# Side-chain changes in a minibinder against Cellulomonas MarR

A helix-borne tryptophan, offering a broad ring for packing and an NH for hydrogen bonding, marked the site on the Cellulomonas regulatory protein MarR where a 91-residue minibinder was modelled. Every structure and binding effect described here was predicted by computation, not measured.

Target sequence: MTTTPDAPVTQVRWLTDDEQQSWRSLRVGSAMLNDVLAHELEAQSGLSIHEYEVLVRLSEAPDRTLRMSGLATGIAHSRSRLTHTIRRMQEQGLVERRQCASDARGVECVMTDAGWQRLVAAAPGHVQSVRDHLVDVLTPEQFRALGEAFEAVRTHLTGGACHSE

Starting binder sequence: MTYEEAYDSMDFPPEFSEGFKNAVKNFLKVIFRAAEEYETKEEARALMDEAGAEHVGFFEMHYGKKVAEFLAENYAKLAPEFIKDDFARRQ

A model of the two together, with the target as the first chain:
Amino acid sequence: MTTTPDAPVTQVRWLTDDEQQSWRSLRVGSAMLNDVLAHELEAQSGLSIHEYEVLVRLSEAPDRTLRMSGLATGIAHSRSRLTHTIRRMQEQGLVERRQCASDARGVECVMTDAGWQRLVAAAPGHVQSVRDHLVDVLTPEQFRALGEAFEAVRTHLTGGACHSE
Amino acid sequence: MTYEEAYDSMDFPPEFSEGFKNAVKNFLKVIFRAAEEYETKEEARALMDEAGAEHVGFFEMHYGKKVAEFLAENYAKLAPEFIKDDFARRQ
């Protein structure tokens, strides 16, 4: 149970017992889920979860093209991790990098036709993994509530900024 | 018809995301270009039918059933029209 510090002088509103239980379930459960999904995706498709996320983002961009800075922001990767991921994808022929037409120091990432085909081929196995380990484990009401909860969190963390790019 | 004209002919519901709309446009570009490389209507149509089914499944997985049904309905009309126009231009 919580061992709340002496309340008269505390500046921290500690989590209640119920809140702590939910927080622990979220933290541990999400870490285990992410590990399983990434492992199965790589085993089935040869793509890391980071590579898959890049392909999804590019598939939704005009002309399958995004600036490297836009990719970093949208996927929440550090720039160094993203650069390493993109270099590996380029070596596999999934993407290309090119100089931004409007900014000589800007670099764009473009998904190739091979990258598109690789994404489409990987999706069925990945979606099945998501169903096996998350969606079909929950009731429809639980899954809807989870989605609403994390939409609220995402909106708060971004100040309402659009993520569609 | 070009892939851009095909895209422009689709009446997207206003609630559909820009990401989905961009992905549809990207899909049409890839498939129309691939179909143009085939010598016969039968081969081009077979390609478009197979790719259409695969991509409708892909879009259902990422965007849900309503979005996928919209794509399937529009693509069913657009693919035959594209084949007809493309092969007429080759004559």

That tryptophan, target Trp116, met the binder's second and third helices. Helix 2 also faced the target loop from Ala61 to Arg64, while helix 3 covered a nonpolar stretch from Leu119 to Val127. Each variant was compared with its parent, the best design up to that point.

## 1. Asn26 to Tyr

Changing binder Asn26 to Tyr, in helix 2, reduced predicted binding. The asparagine had hydrogen-bonded to the backbone of target Ser59 and Ala61 while resting against Arg64 and Trp116. The variant could not be placed reliably on the target, so its contacts were unknown, but a bulky ring probably could not stand in for a small amide so near the backbone. Asn26 stayed.

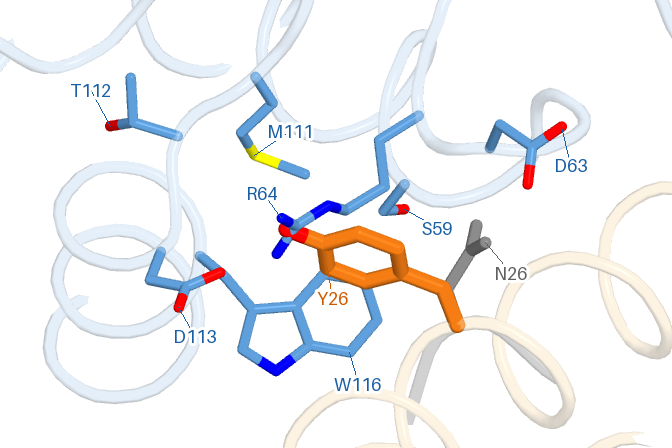
Binder Asn26 to Tyr, overlaid on the parent's pose, with the old side chain gray, the new one orange and target residues, including Ser59, Arg64 and Trp116, blue. Dashes in these pictures mark polar contacts in a single prediction; a bond that most other predictions lack is treated as absent in the text.

## 2. His55 to Asn

Changing binder His55 to Asn, in helix 3, greatly improved predicted binding. Histidine had hydrogen-bonded to target Trp116 and lain against both it and Val120. Asparagine kept the hydrogen bond and the Val120 contact but no longer pressed on the tryptophan. The smaller amide may have accepted the bond from the indole NH with less crowding. This variant became the parent.

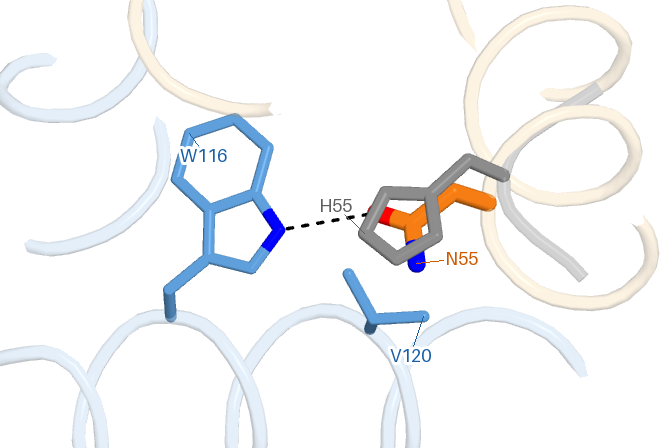
Binder His55 to Asn, with target Trp116 and Val120.

## 3. Glu54 to Met

Binder Glu54 to Met, in helix 3, was predicted to diminish binding sharply. Glutamate had touched target Val120, seemingly a suitable partner for methionine, yet the variant had no dependable binding geometry. That contact did not explain so large a loss. Glu54 was retained.

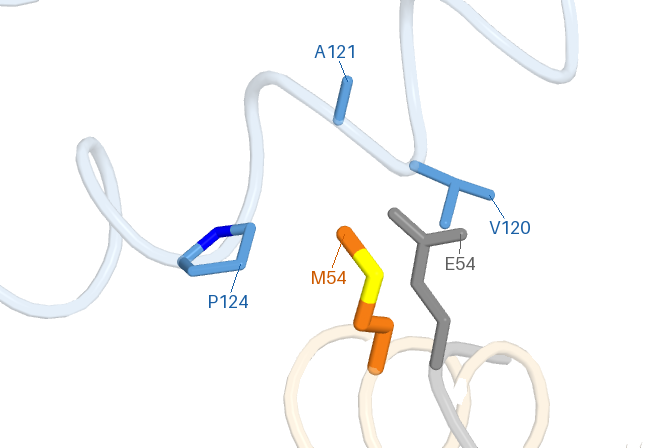
Binder Glu54 to Met, with target Val120, Ala121 and Pro124.

## 4. Glu54 to Trp

With binder Glu54 changed to Trp, predicted binding was greatly reduced. No trustworthy arrangement emerged to show what replaced the contact with target Val120. Since flexible and aromatic hydrophobic residues fared alike, glutamate's charge or affinity for water may have mattered more than its packing. The parent stood.

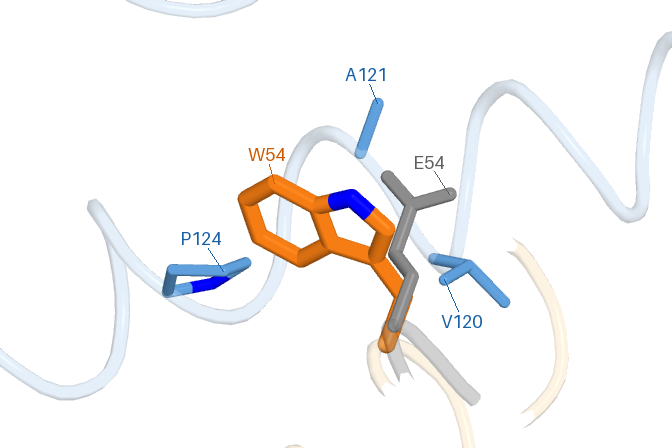
Binder Glu54 to Trp, overlaid on the parent's pose beside target Val120, Ala121 and Pro124.

## 5. Tyr63 to His

Binder Tyr63 to His, in helix 3, was predicted to boost binding. Tyrosine had leaned on target Glu60 and hydrogen-bonded to it, whereas histidine kept only the packing in this model. The contacts alone did not account for the gain, though a smaller polar ring may have fitted more comfortably beside the glutamate. His63 was carried forward with Asn55.

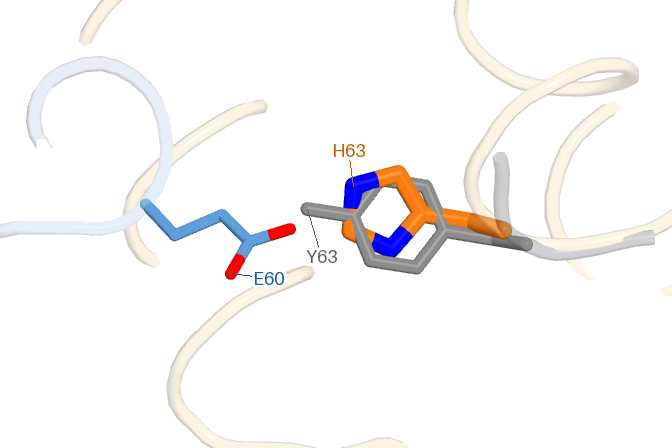
Binder Tyr63 to His, with target Glu60.

## 6. His63 to Arg

Changing binder His63 to Arg strongly reduced predicted binding. Arginine preserved the contact with target Glu60 and added salt bridges to Glu60 and Glu165. Elsewhere, however, binder Asn55 lost its packing against target Val120, as did binder His62 against target Val56. Accommodating the long side chain may have shifted helix 3, at a cost the new charge pairs could not repay. His63 remained.

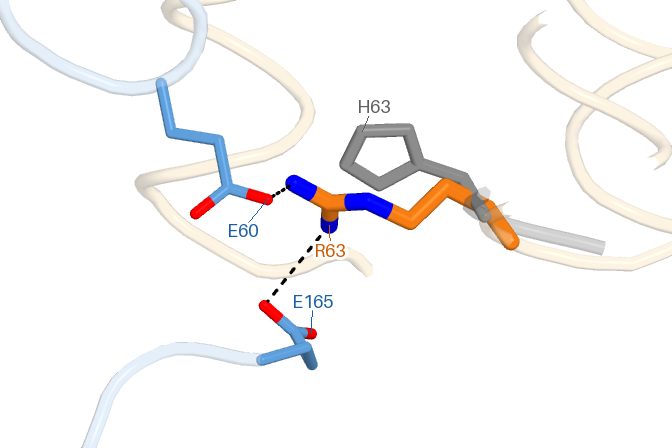
Binder His63 to Arg, with target Glu60 and Glu165.

## 7. Val30 to Ser

When binder Val30 in helix 2 was changed to Ser, predicted binding was much reduced. Valine had nestled against target Asp113 and Trp116; serine instead hydrogen-bonded to Arg64. Binder Asn26 and Phe27 also came away from Trp116, although binder Phe58 gained contact with it. Binder Lys29 traded its proximity to the like-charged target Arg64 for a salt bridge with Asp63. The polar gains apparently could not make up for helix 2 losing its hold on the tryptophan, and Val30 was kept.

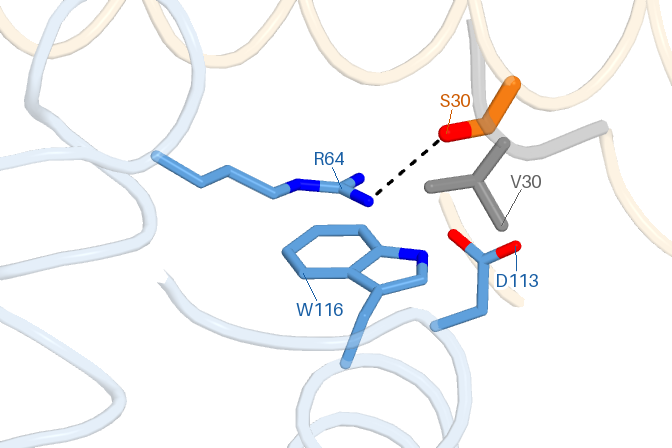
Binder Val30 to Ser, with target Arg64, Asp113 and Trp116.

## 8. His63 to Lys

Binder His63 to Lys was predicted to diminish binding severely. Histidine had sat against target Glu60, and the lysine variant could not be positioned with any certainty. Together with the arginine result, this suggested that a long, positively charged chain suited the position less than a ring did, despite the neighbouring acid. The change was dropped.

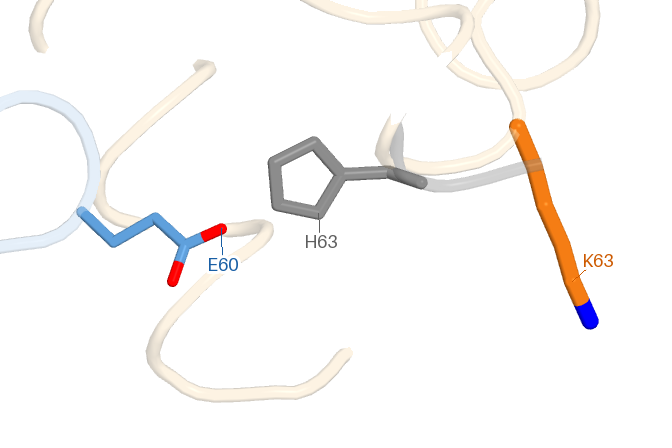
Binder His63 to Lys, overlaid on the parent's pose beside target Glu60.

## 9. Asn22 to Thr

Changing binder Asn22 to Thr, in helix 2, greatly reduced predicted binding. Asparagine had hydrogen-bonded to the backbone of target Glu60 and fitted against Glu60, Ala61 and Pro62. The variant's placement was uncertain. Threonine can also donate a hydrogen bond, but its shorter, branched side chain may not have reached the same backbone. Asn22 stayed.

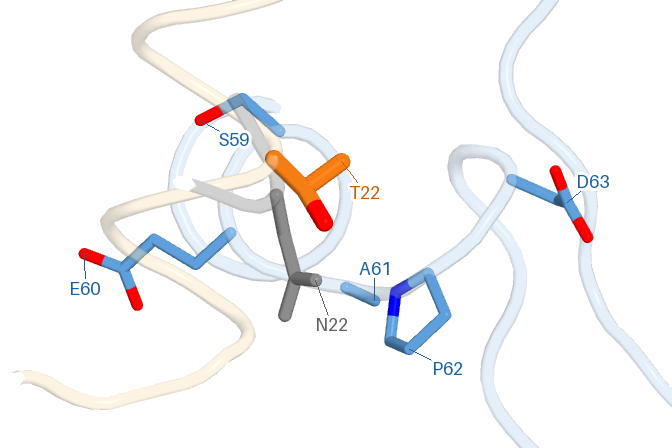
Binder Asn22 to Thr, with target Ser59 through Asp63.

## 10. Phe58 to Leu

With binder Phe58 in helix 3 changed to Leu, predicted binding was sharply reduced. The ring had spanned target Leu119, Val120 and Ala123, whereas leucine reached only Leu119. Binder Asn26 also lost a hydrogen bond that the parent made to the target Asp63 backbone, and binder Val30 and Asn55 parted from target Asp113 and Val120, respectively. Binder Ala23 newly touched target Glu60. Leucine was probably too small to cover the patch and keep both helices seated, and Phe58 was retained.

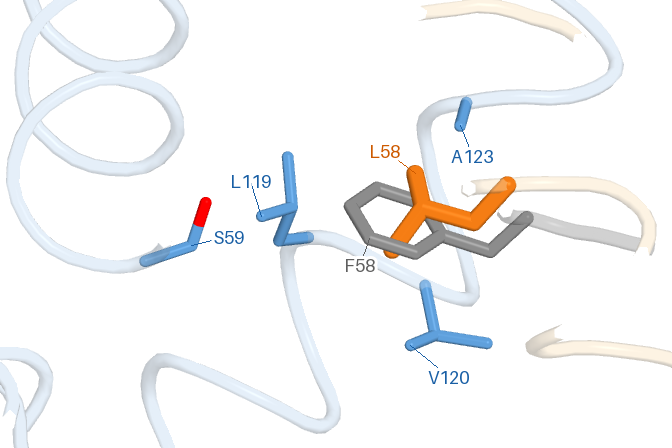
Binder Phe58 to Leu, with target Ser59, Leu119, Val120 and Ala123.

## 11. Arg33 to His

Binder Arg33 to His, in helix 2, was predicted to diminish binding. Arginine had formed a salt bridge with target Asp113 while lying near the positive Arg64. Histidine, shorter and mostly neutral, made no persistent contact with the target. Losing the salt bridge seemingly outweighed any relief from repulsion, and the parent kept Arg33.

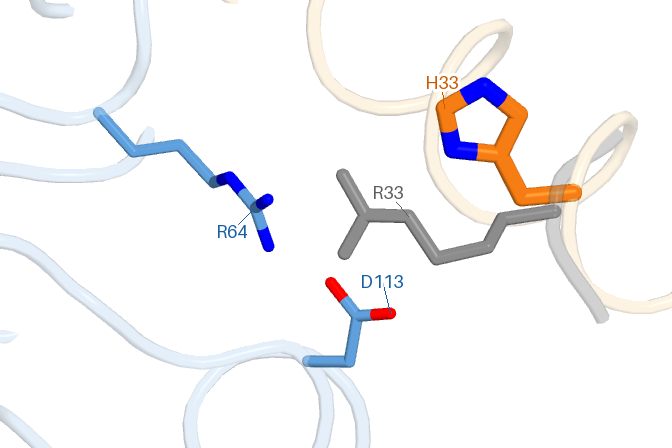
Binder Arg33 to His, with target Arg64 and Asp113.

## 12. Asn22 to Leu

Changing binder Asn22 to Leu reduced predicted binding by a wide margin, and no reliable model of the complex resulted. Leucine is close to asparagine in shape, but its side chain cannot hydrogen-bond to the target Glu60 backbone. This suggested that filling the space beside the loop was not enough. The variant was set aside.

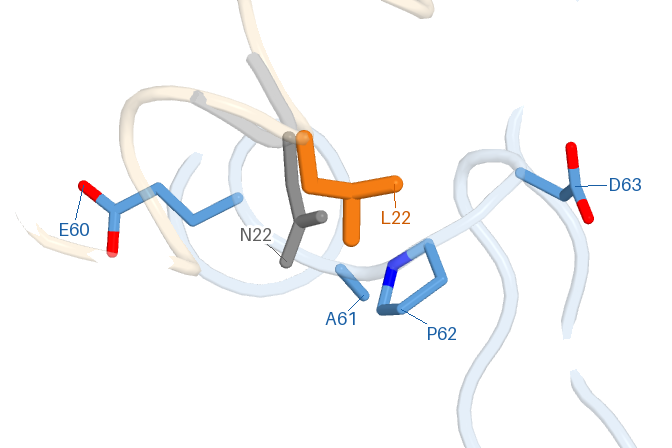
Binder Asn22 to Leu, overlaid on the parent's pose beside target Glu60 through Asp63.

## 13. Asn22 to Met

Binder Asn22 to Met was predicted to diminish binding greatly. Whether methionine could follow the target surface from Glu60 to Pro62, as asparagine had, was unresolved because the variant's orientation was doubtful. Threonine, leucine and methionine all lacked the amide, which pointed to a need for a hydrogen-bond donor of that particular reach. Asn22 remained.

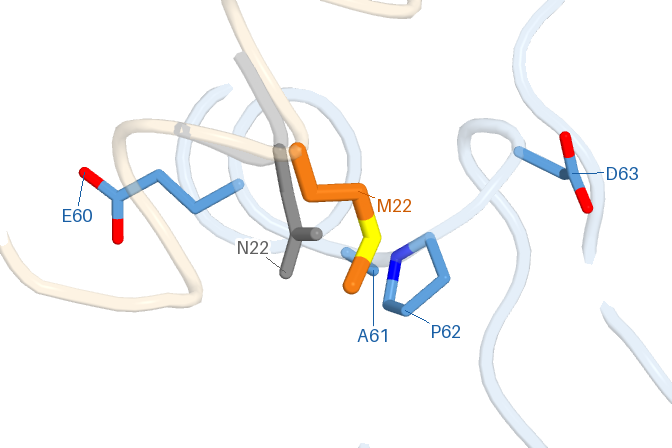
Binder Asn22 to Met, overlaid on the parent's pose beside target Glu60 through Asp63.

## 14. Met61 to Phe

When binder Met61 in helix 3 was changed to Phe, predicted binding was improved. Methionine had touched target Ala123 and Val127; phenylalanine kept Val127 and exchanged Ala123 for His126. A rigid, flat ring may have matched the histidine and valine surface better than a flexible chain. Phe61 joined Asn55 and His63 in the new parent.

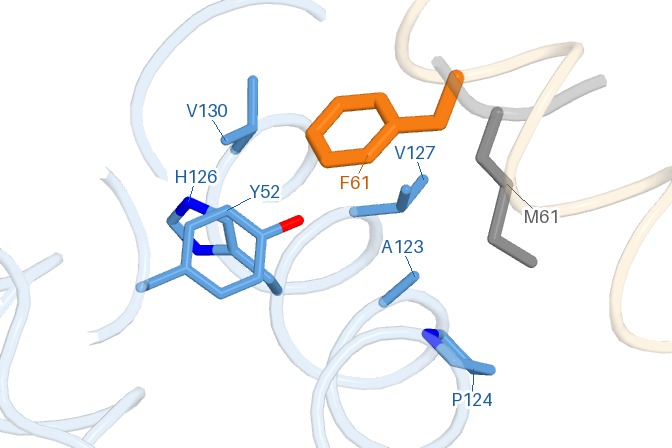
Binder Met61 to Phe, with target residues including Ala123, His126 and Val127.

## 15. Asn26 to Met

Changing binder Asn26 to Met strongly reduced predicted binding. In this parent, asparagine hydrogen-bonded to the backbone of target Ser59, Ala61 and Asp63 and lay against Arg64 and Trp116. The variant yielded no credible bound arrangement. As with tyrosine, the likely cause was the loss of a compact amide able both to donate and to accept hydrogen bonds. Asn26 was kept.

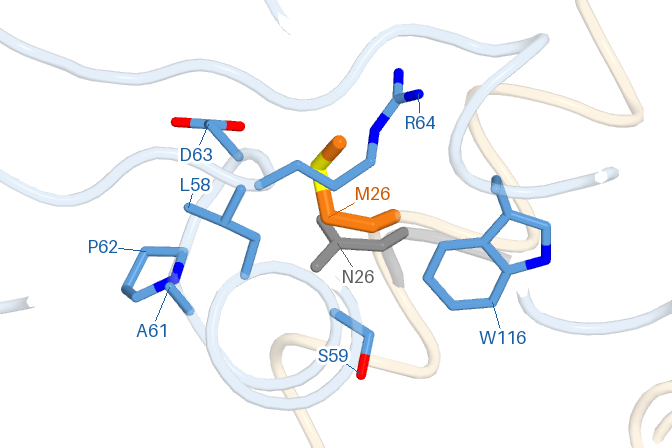
Binder Asn26 to Met, overlaid on the parent's pose among target residues including Ser59, Ala61, Asp63 and Trp116.

## 16. Arg33 to Lys

Binder Arg33 to Lys left predicted binding essentially unchanged. Lysine preserved the salt bridge with target Asp113, while giving up arginine's packing against that residue and its closeness to target Arg64. Set beside the histidine result, this suggested that a positive charge reaching Asp113 was what counted. The parent kept Arg33.

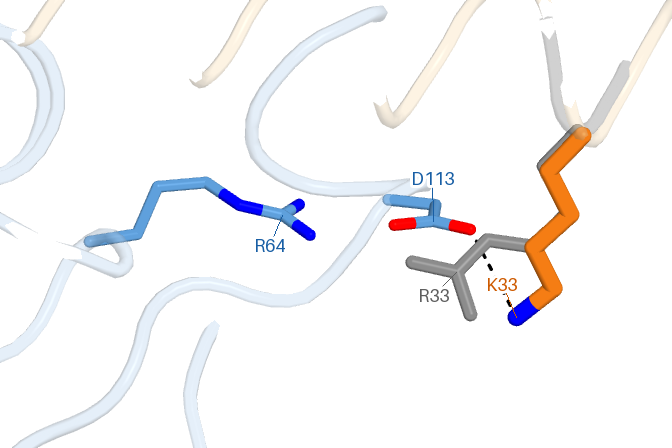
Binder Arg33 to Lys, with target Arg64 and Asp113.

## The resulting design and the target's preferences

The best design was variant 14, which combined His55 to Asn, Tyr63 to His and Met61 to Phe. Its predicted binding was greatly improved over the start, and its interface was modelled with confidence. In that model, binder His63 also hydrogen-bonded to target Glu60.

Final binder sequence: MTYEEAYDSMDFPPEFSEGFKNAVKNFLKVIFRAAEEYETKEEARALMDEAGAENVGFFEFHHGKKVAEFLAENYAKLAPEFIKDDFARRQ

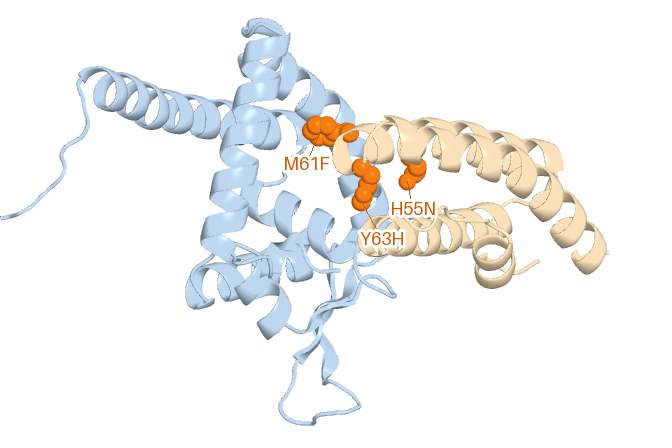
The whole final complex, with the target pale blue, the binder pale orange and the changed side chains Asn55, Phe61 and His63 as orange spheres.

Along the target backbone from Ser59 to Asp63, the predictions favored small amides at binder positions 22 and 26, where every replacement tried fared worse. Around target Trp116, they favored a compact hydrogen-bond partner, Asn55, and nonpolar packing from Val30. Binder Phe27 and Phe59 also lined the tryptophan, and binder His62 engaged target Tyr52 and Val56, but those positions were never varied.

Over the target stretch from Leu119 to Val127, the predictions favored aromatic rings at binder positions 58 and 61. The target's acids called for different partners: Asp113 was suited by arginine or lysine at binder position 33, and Glu60 by histidine at position 63.

The changes to avoid, on these predictions, were long positive side chains at binder position 63, large hydrophobic replacements for Glu54, smaller side chains at positions 30 and 58, and loss of the charge at position 33. New salt bridges did not improve predicted binding when they came at the expense of existing packing.